The target was a DUF5606 domain-containing protein from Bacteroidota: MSLDKILSIAGKPGLFRLITQARAGFVAESLLDGKRITVGLRNNVSVLSEIAIYTLDEELPLREVFLKIQVKEKGGKTAISHKSDKLKLEEYFFEVLPNYDEDRVYSSDIKKVVQWYNILHDNGIIDFSENGEEEGSEE

The starting nanobody, numbered sequentially along its chain, was: QLQLVESGGGLVQAGGSMRLSCAASGTITNYQLGWHRQAPGKQRELVAKIASTIPLYDDSVKGRFTISRDNTKNTVYLQMNSLKVEDTAVYYCAAVRPLGDPADYWGQGTQVTVSS

Folding the sequences together gives this model.
């Protein structure tokens, strides 16, 4: 499953799978409860394949951050909860990505990364190496 | 930091077509891209945006405008067809990243004037 089809929608819990393009926007399905919604221009939508994390070097795609978490957790869920306090989230993320830009990446961003990884894991979306590295992306 | 430069605006008769371009100073792969417009005396409004390959449009431009992106050229486009006098505005390109960088990036704008 490509992160090209996984969405975060502001004000709505969890992640969504893109289902189909519709005239008024598109249809997305919640990875939490399977309910479908129509998404339009007024929704603040983020496609996970377009998200990157600031580092002190180059920006790192979220897919690669998820791969690093997966390696750290030996394919399991994170050792911490996204509901952990700021210090625990920051300590965890430093272990995952030691060169992340602490001035530009906030604890609320780390919370999302942890939460999203675990949602994807629970939905069997665990292959972070395959689709993001292929030249066959939609051009 | 990303810099955006719009081009392609100008004067066009109603019913005509025009294509706007927005050249970015760096890679746009990790950005949501959009076009906004501001008519005289009006608030700036979002006209179209593209997330990955998913275009979304304001109702006032559906079927007439097409947003697209070329990540290899770091450019986003707005093809405007069947132009109306009410489309007259300064058009702005915008880029946003959902995580890590709270600041939106904006171009300087390009004037589009549609005459009757």
């Amino acid at each position: 499953m490509s992160l090209d089809k996984i969405l975060s929608i502001a004000g709505k819990p969890g992640l969504f799978r893109l289902i189909t393009q519709a005239r008024a926007g598109f249809v997305a399905e919640s990875l939490l409860d399977g309910k479908r919604i129509t998404v339009g221009l007024r929704n603040n939508v983020s496609v996970l394949s377009e998200i990157a994390i600031y580092t002190l070097d180059e920006e790192l795609p979220l897919r690669e951050v998820f791969l690093k978490i997966q390696v750290k957790e030996k394919g399991g869920k994170t050792a911490i909860s996204h509901k952990s306090d700021k210090l625990k989230l920051e300590e965890y993320f430093f272990e995952v990505l030691p060169n992340y830009d602490e001035d530009r990446v906030y604890s609320s961003d780390i919370k999302k990364v942890v939460q999203w990884y675990n949602i994807l894991h629970d939905n069997g979306i665990i292959d972070f190496s395959e689709n993001g590295e292929e030249e066959g992306s939609e051009e | 930091q990303l810099q955006l430069v719009e081009s392609g605006g100008g004067l066009v008769q109603a019913g005509g077509s025009m294509r706007l371009s927005c050249a970015a100073s760096g890679t746009i792969t990790n950005y949501q891209l959009g076009w906004h417009r501001q008519a005289p005396g009006k608030q700036r409004e979002l006209v179209a945006k593209i997330a990955s390959t998913i275009p979304l449009y304001d109702d006032s431009v559906k079927g007439r405008f097409t947003i697209s992106r070329d990540n290899t050229k770091n450019t986003v486009y707005l093809q405007m067809n069947s132009l109306k006098v009410e489309d007259t505005a300064v058009y702005y390109c915008a880029a946003v990243r959902p995580l890590g960088d709270p600041a939106d990036y904006w171009g300087q704008g390009t004037q589009v004037t549609v005459s009757s």

All structures and binding outcomes described here were computed, not measured.

Trial 1 made the edit S52R in CDR2. The serine lay against target V47 and E50, with a hydrogen bond from its backbone to E50. Predicted binding was far weaker, and the starting design remained the template. No reliable binding mode emerged, possibly because arginine was too long for this close contact.

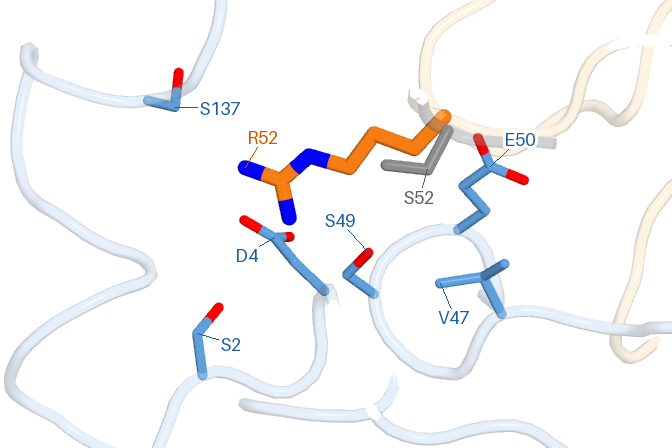
S52R overlaid on the template pose near target V47, S49 and E50, with the old side chain gray, the new one orange and target residues blue. Only one of the repeated predictions is pictured each time, with dashes for its possible hydrogen bonds; the text follows the consensus of the predictions, so the two can differ.

Trial 2 introduced G100E in CDR3, where the glycine grazed target Y54, R104 and D109. The variant was inferior by the score and was dropped. Its placement was uncertain; glutamate may have been repelled by D109 or restricted a turn that needed glycine.

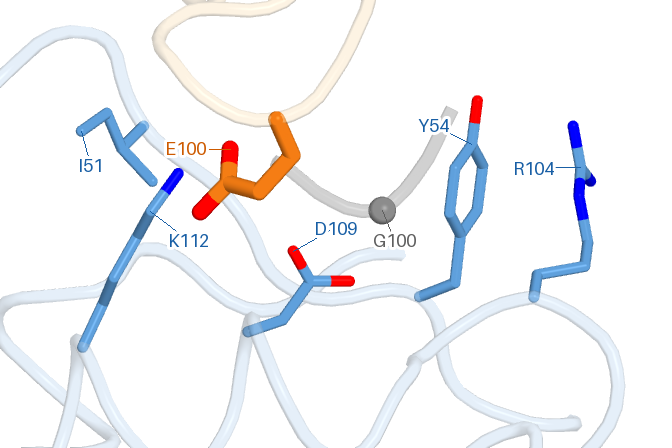
G100E overlaid on the template pose near target Y54, R104 and D109.

In trial 3, R97Y replaced a CDR3 arginine that formed a salt bridge with target E59, rested on Y54, and hydrogen-bonded to Y54 and the A52 backbone. Predicted binding weakened, so arginine stayed. The new contacts could not be assigned, but tyrosine presumably could not replace the charge pairing.

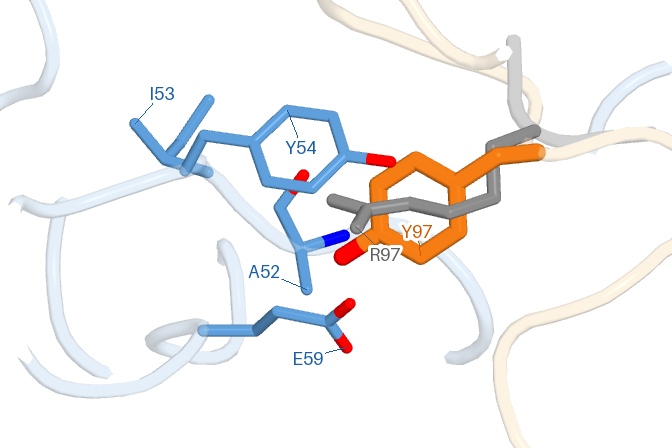
R97Y beside target A52, Y54 and E59.

Trial 4 tested Y31R/L99R. In CDR1, Y31 only skimmed target E50 and E59, whereas L99 in CDR3 nestled against target I51, D109 and W116. The pair was inferior by the score and was discarded. The model gave no dependable complex. A charge beside nonpolar I51 and W116 was a plausible cost, though neither edit was isolated.

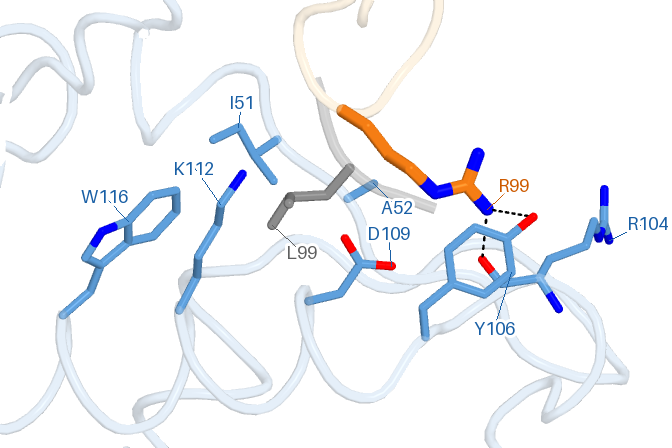
L99R among target I51, D109, K112 and W116.

Trial 5, N30I/A51K, changed a CDR1 asparagine resting on target A52 and a CDR2 alanine in light contact with target V47 and E50. Predicted binding was much weaker, and the template stood. The variant could not be positioned with confidence. Lysine may have been poorly accommodated near V47, but the branched isoleucine could also have contributed.

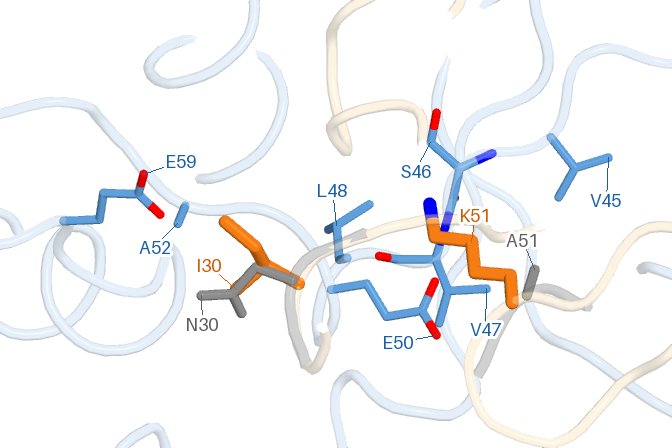
N30I/A51K overlaid on the template pose near target V47, E50 and A52.

Trial 6 made A51H alone, enlarging the same alanine at the fringe of target V47 and E50. Predicted binding was essentially unchanged, and the edit was not kept. Histidine reached target V45 and V47, while binder D58 gained contact with target L41. There was evidently room for a ring, but the added contacts brought no clear benefit.

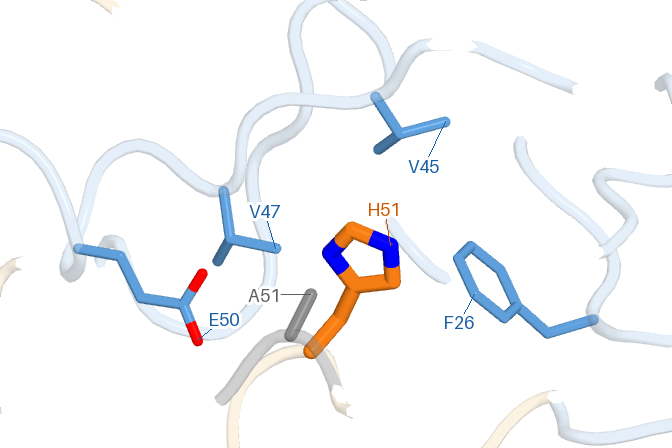
A51H beside target F26, V45, V47 and E50.

Trial 7, Q32M/A51L, varied that alanine together with a CDR1 glutamine that hydrogen-bonded to the target V45 backbone. By the score, the variant was comparable to the template, which was retained. Leucine met target F26, V45 and V47, but methionine made only marginal contact, and binder P98 lost its packing against target I51. New hydrophobic contact may have offset these losses.

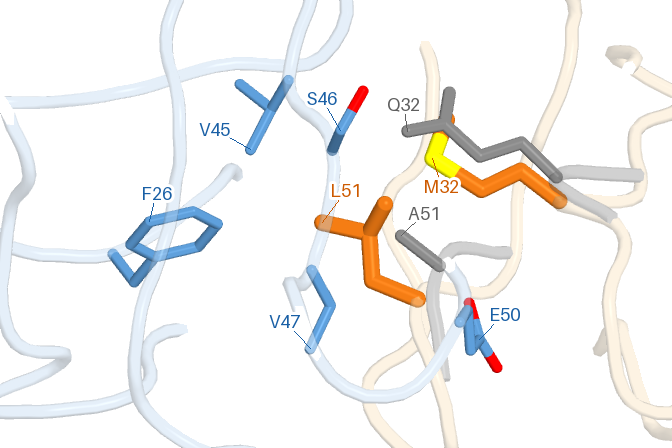
Q32M/A51L near target F26, V45, S46 and V47.

In trial 8, L56I altered a CDR2 leucine seated against target F26, G40 and L41. The isomer proved inferior by the score and was set aside. Isoleucine touched the same residues, and binder D58 gained contact with target L41, so the contacts did not explain the decline. Branching nearer the backbone may have fitted less well.

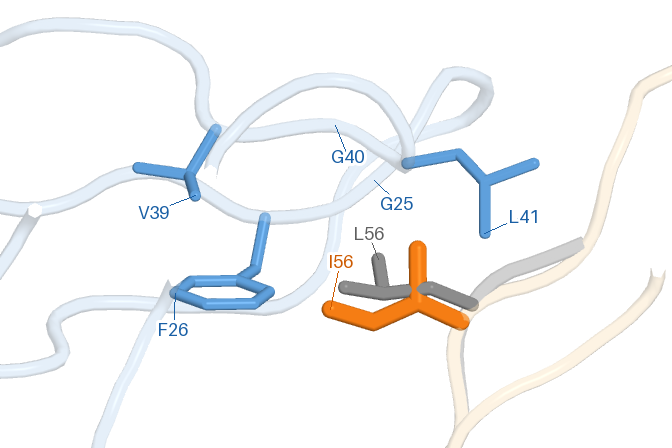
L56I against target F26, G40 and L41.

Trial 9 applied T29Q/I54E. T29 in CDR1 scarcely reached target E50, while I54 in CDR2 lay on target L18 and F26. Far weaker predicted binding ruled the pair out. No trustworthy arrangement was obtained. Placing a carboxylate on a hydrophobic patch was the likelier cause, although T29Q was not tested separately.

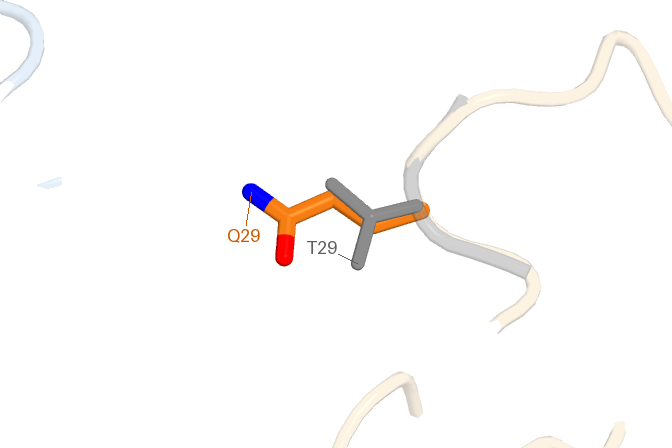
T29Q overlaid on the template pose, with no target residue near enough to draw.

Trial 10 made P102V in CDR3, replacing a proline that leaned on target Y106. Binding was predicted to be weaker, and proline was retained. The valine's contacts remained uncertain; the proline ring may have helped hold the loop in shape.

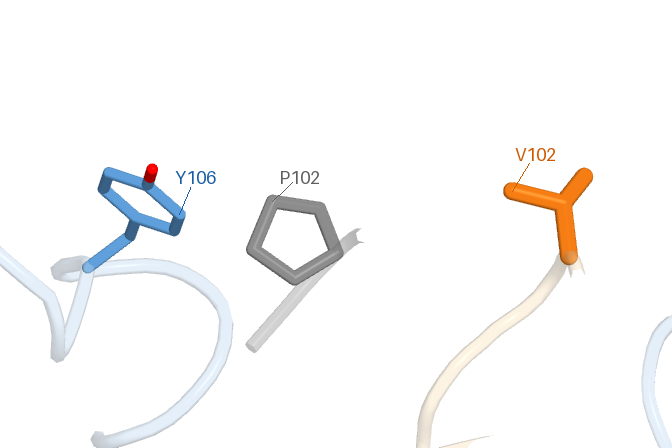
P102V overlaid on the template pose beside target Y106.

Trial 11 combined K49N/S52V in CDR2. Lysine touched target L41 and hydrogen-bonded to the N43 backbone, and serine engaged target V47 and E50. Predicted binding stayed about level, so the template did not change. Asparagine only brushed L41, while valine met target F26 and V47 without the backbone bond to E50. Binder N30 lost target A52, and framework R69 lost its salt bridge to target E50. Valine's nonpolar contact perhaps compensated.

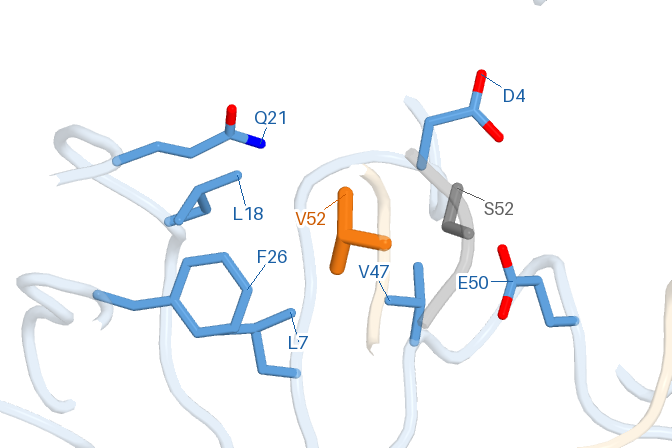
S52V near target F26, V47 and E50.

Trial 12, S52G, removed the serine side chain that lay against target V47 and E50. This design was superior by the score and became the template. Glycine gave up that packing but kept the backbone hydrogen bond to E50. Contacts alone did not explain the gain; glycine may have eased the local backbone geometry, which neither arginine nor valine would do.

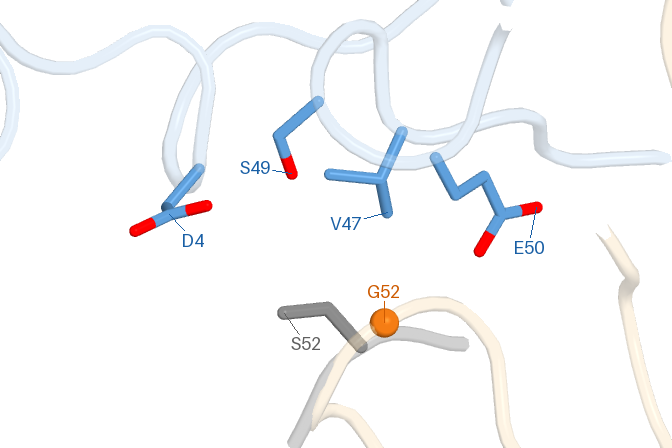
S52G beside target V47, S49 and E50.

Trial 13 introduced L99F/D101A in CDR3. In the new template, leucine touched target I51 and D109, while aspartate lay on target Y54 and formed a salt bridge with R104. Predicted binding was stronger, and both edits were carried forward. Phenylalanine contacted target I51 and I53 and the helical residues D109, K112, V113 and W116. Alanine rested on R104, and its backbone hydrogen-bonded to Y54 and the R104 backbone. Fuller packing and these bonds probably outweighed losing the salt bridge and the contact of binder P98 with target I51, but each edit's share was unresolved.

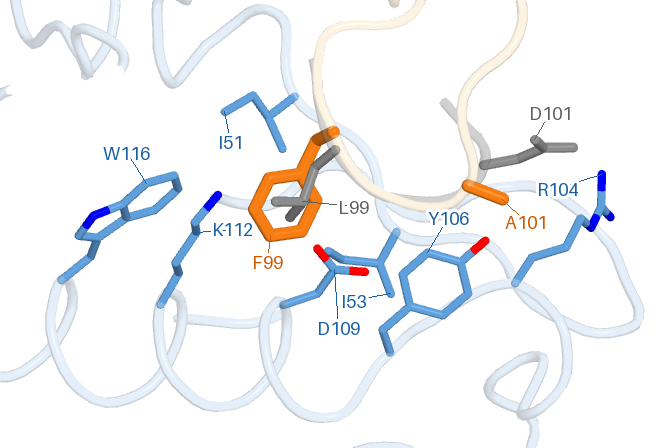
L99F/D101A among target I51, I53, R104, D109, K112 and W116.

Trial 14 tested N30F/L56K, replacing the CDR1 asparagine on target A52 and the CDR2 leucine on target F26, G40 and L41. The result was markedly inferior by the score and was not adopted. Its binding geometry was unresolved. Lysine on a nonpolar patch was a reasonable suspect, since even isoleucine had been disfavored there, but N30F could not be cleared.

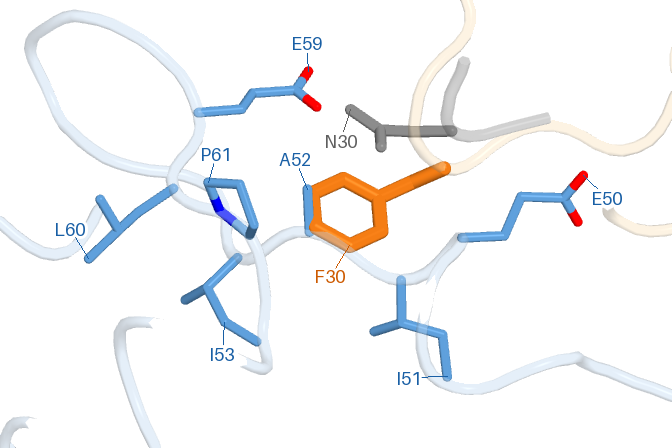
N30F overlaid on the template pose near target E50, I51, A52 and P61.

In trial 15, N30Y alone replaced the asparagine touching target A52. Predicted binding grew stronger, and the variant became the template. Tyrosine kept A52 and extended to target E50, I51 and P61. Its broad ring likely covered this loop surface more fully than the small amide had.

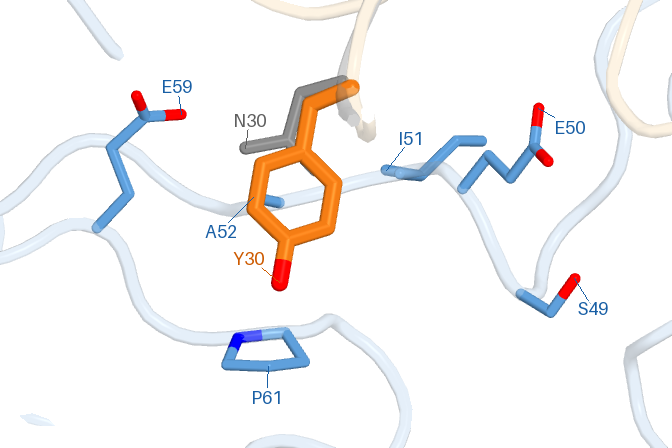
N30Y against target E50, I51, A52 and P61.

Trial 16, Y30E/D58F, replaced that tyrosine, spanning target E50, I51, A52 and P61, and a CDR2 aspartate that hardly touched target L41. The variant was far inferior by the score, and neither edit was kept. Glutamate retained only A52, while phenylalanine settled against L41. Lost ring contact and negative charge near target E50 and E59 may have been responsible, though the edits were not separated.

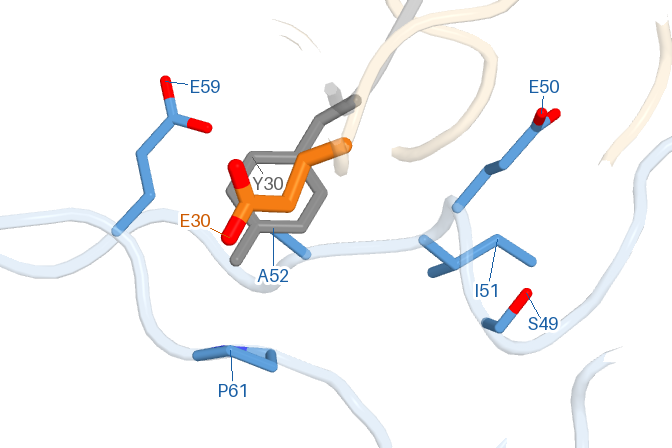
Y30E near target E50, A52, E59 and P61.

The best design was that of trial 15, carrying N30Y/S52G/L99F/D101A. It had a confidently modelled interface and far stronger predicted binding than the start. Its sequence was: QLQLVESGGGLVQAGGSMRLSCAASGTITYYQLGWHRQAPGKQRELVAKIAGTIPLYDDSVKGRFTISRDNTKNTVYLQMNSLKVEDTAVYYCAAVRPFGAPADYWGQGTQVTVSS

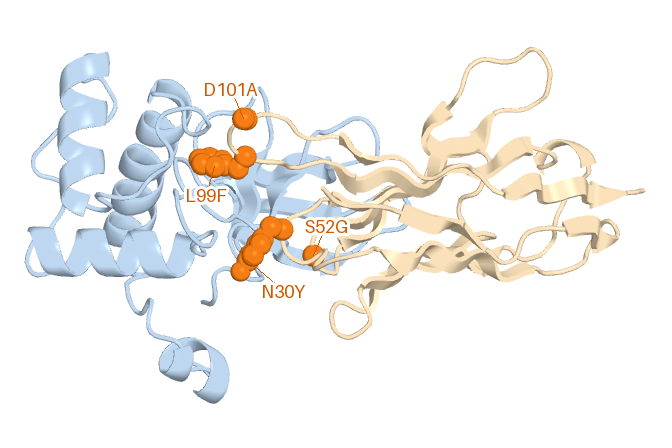
The whole final complex, with the target pale blue, the binder pale orange and the side chains changed from the start as orange spheres.

Overall, the predictions favored tyrosine at binder position 30, over the target loop around A52, and glycine at 52, with its backbone bonded to target E50. They also favored phenylalanine at 99, between target I51 and the W116 helix, together with alanine at 101. Binder I54 and L56 supplied aliphatic side chains for the patch formed by target L18, F26 and L41, with framework L46 also on L41. Binder R97 and R69 paired with target E59 and E50, respectively. Binder Q32 and K49 hydrogen-bonded to the target backbone, although each was replaceable within a paired edit, and position 51 accepted histidine, or leucine alongside Q32M, without gain.

The predictions disfavored arginine at 52, glutamate at 100, and the tested replacements of L56, R97 and P102. Paired edits suggested, less firmly, avoiding new charges at 30, 51, 54, 56 and 99. Added contact alone did not guarantee stronger predicted binding.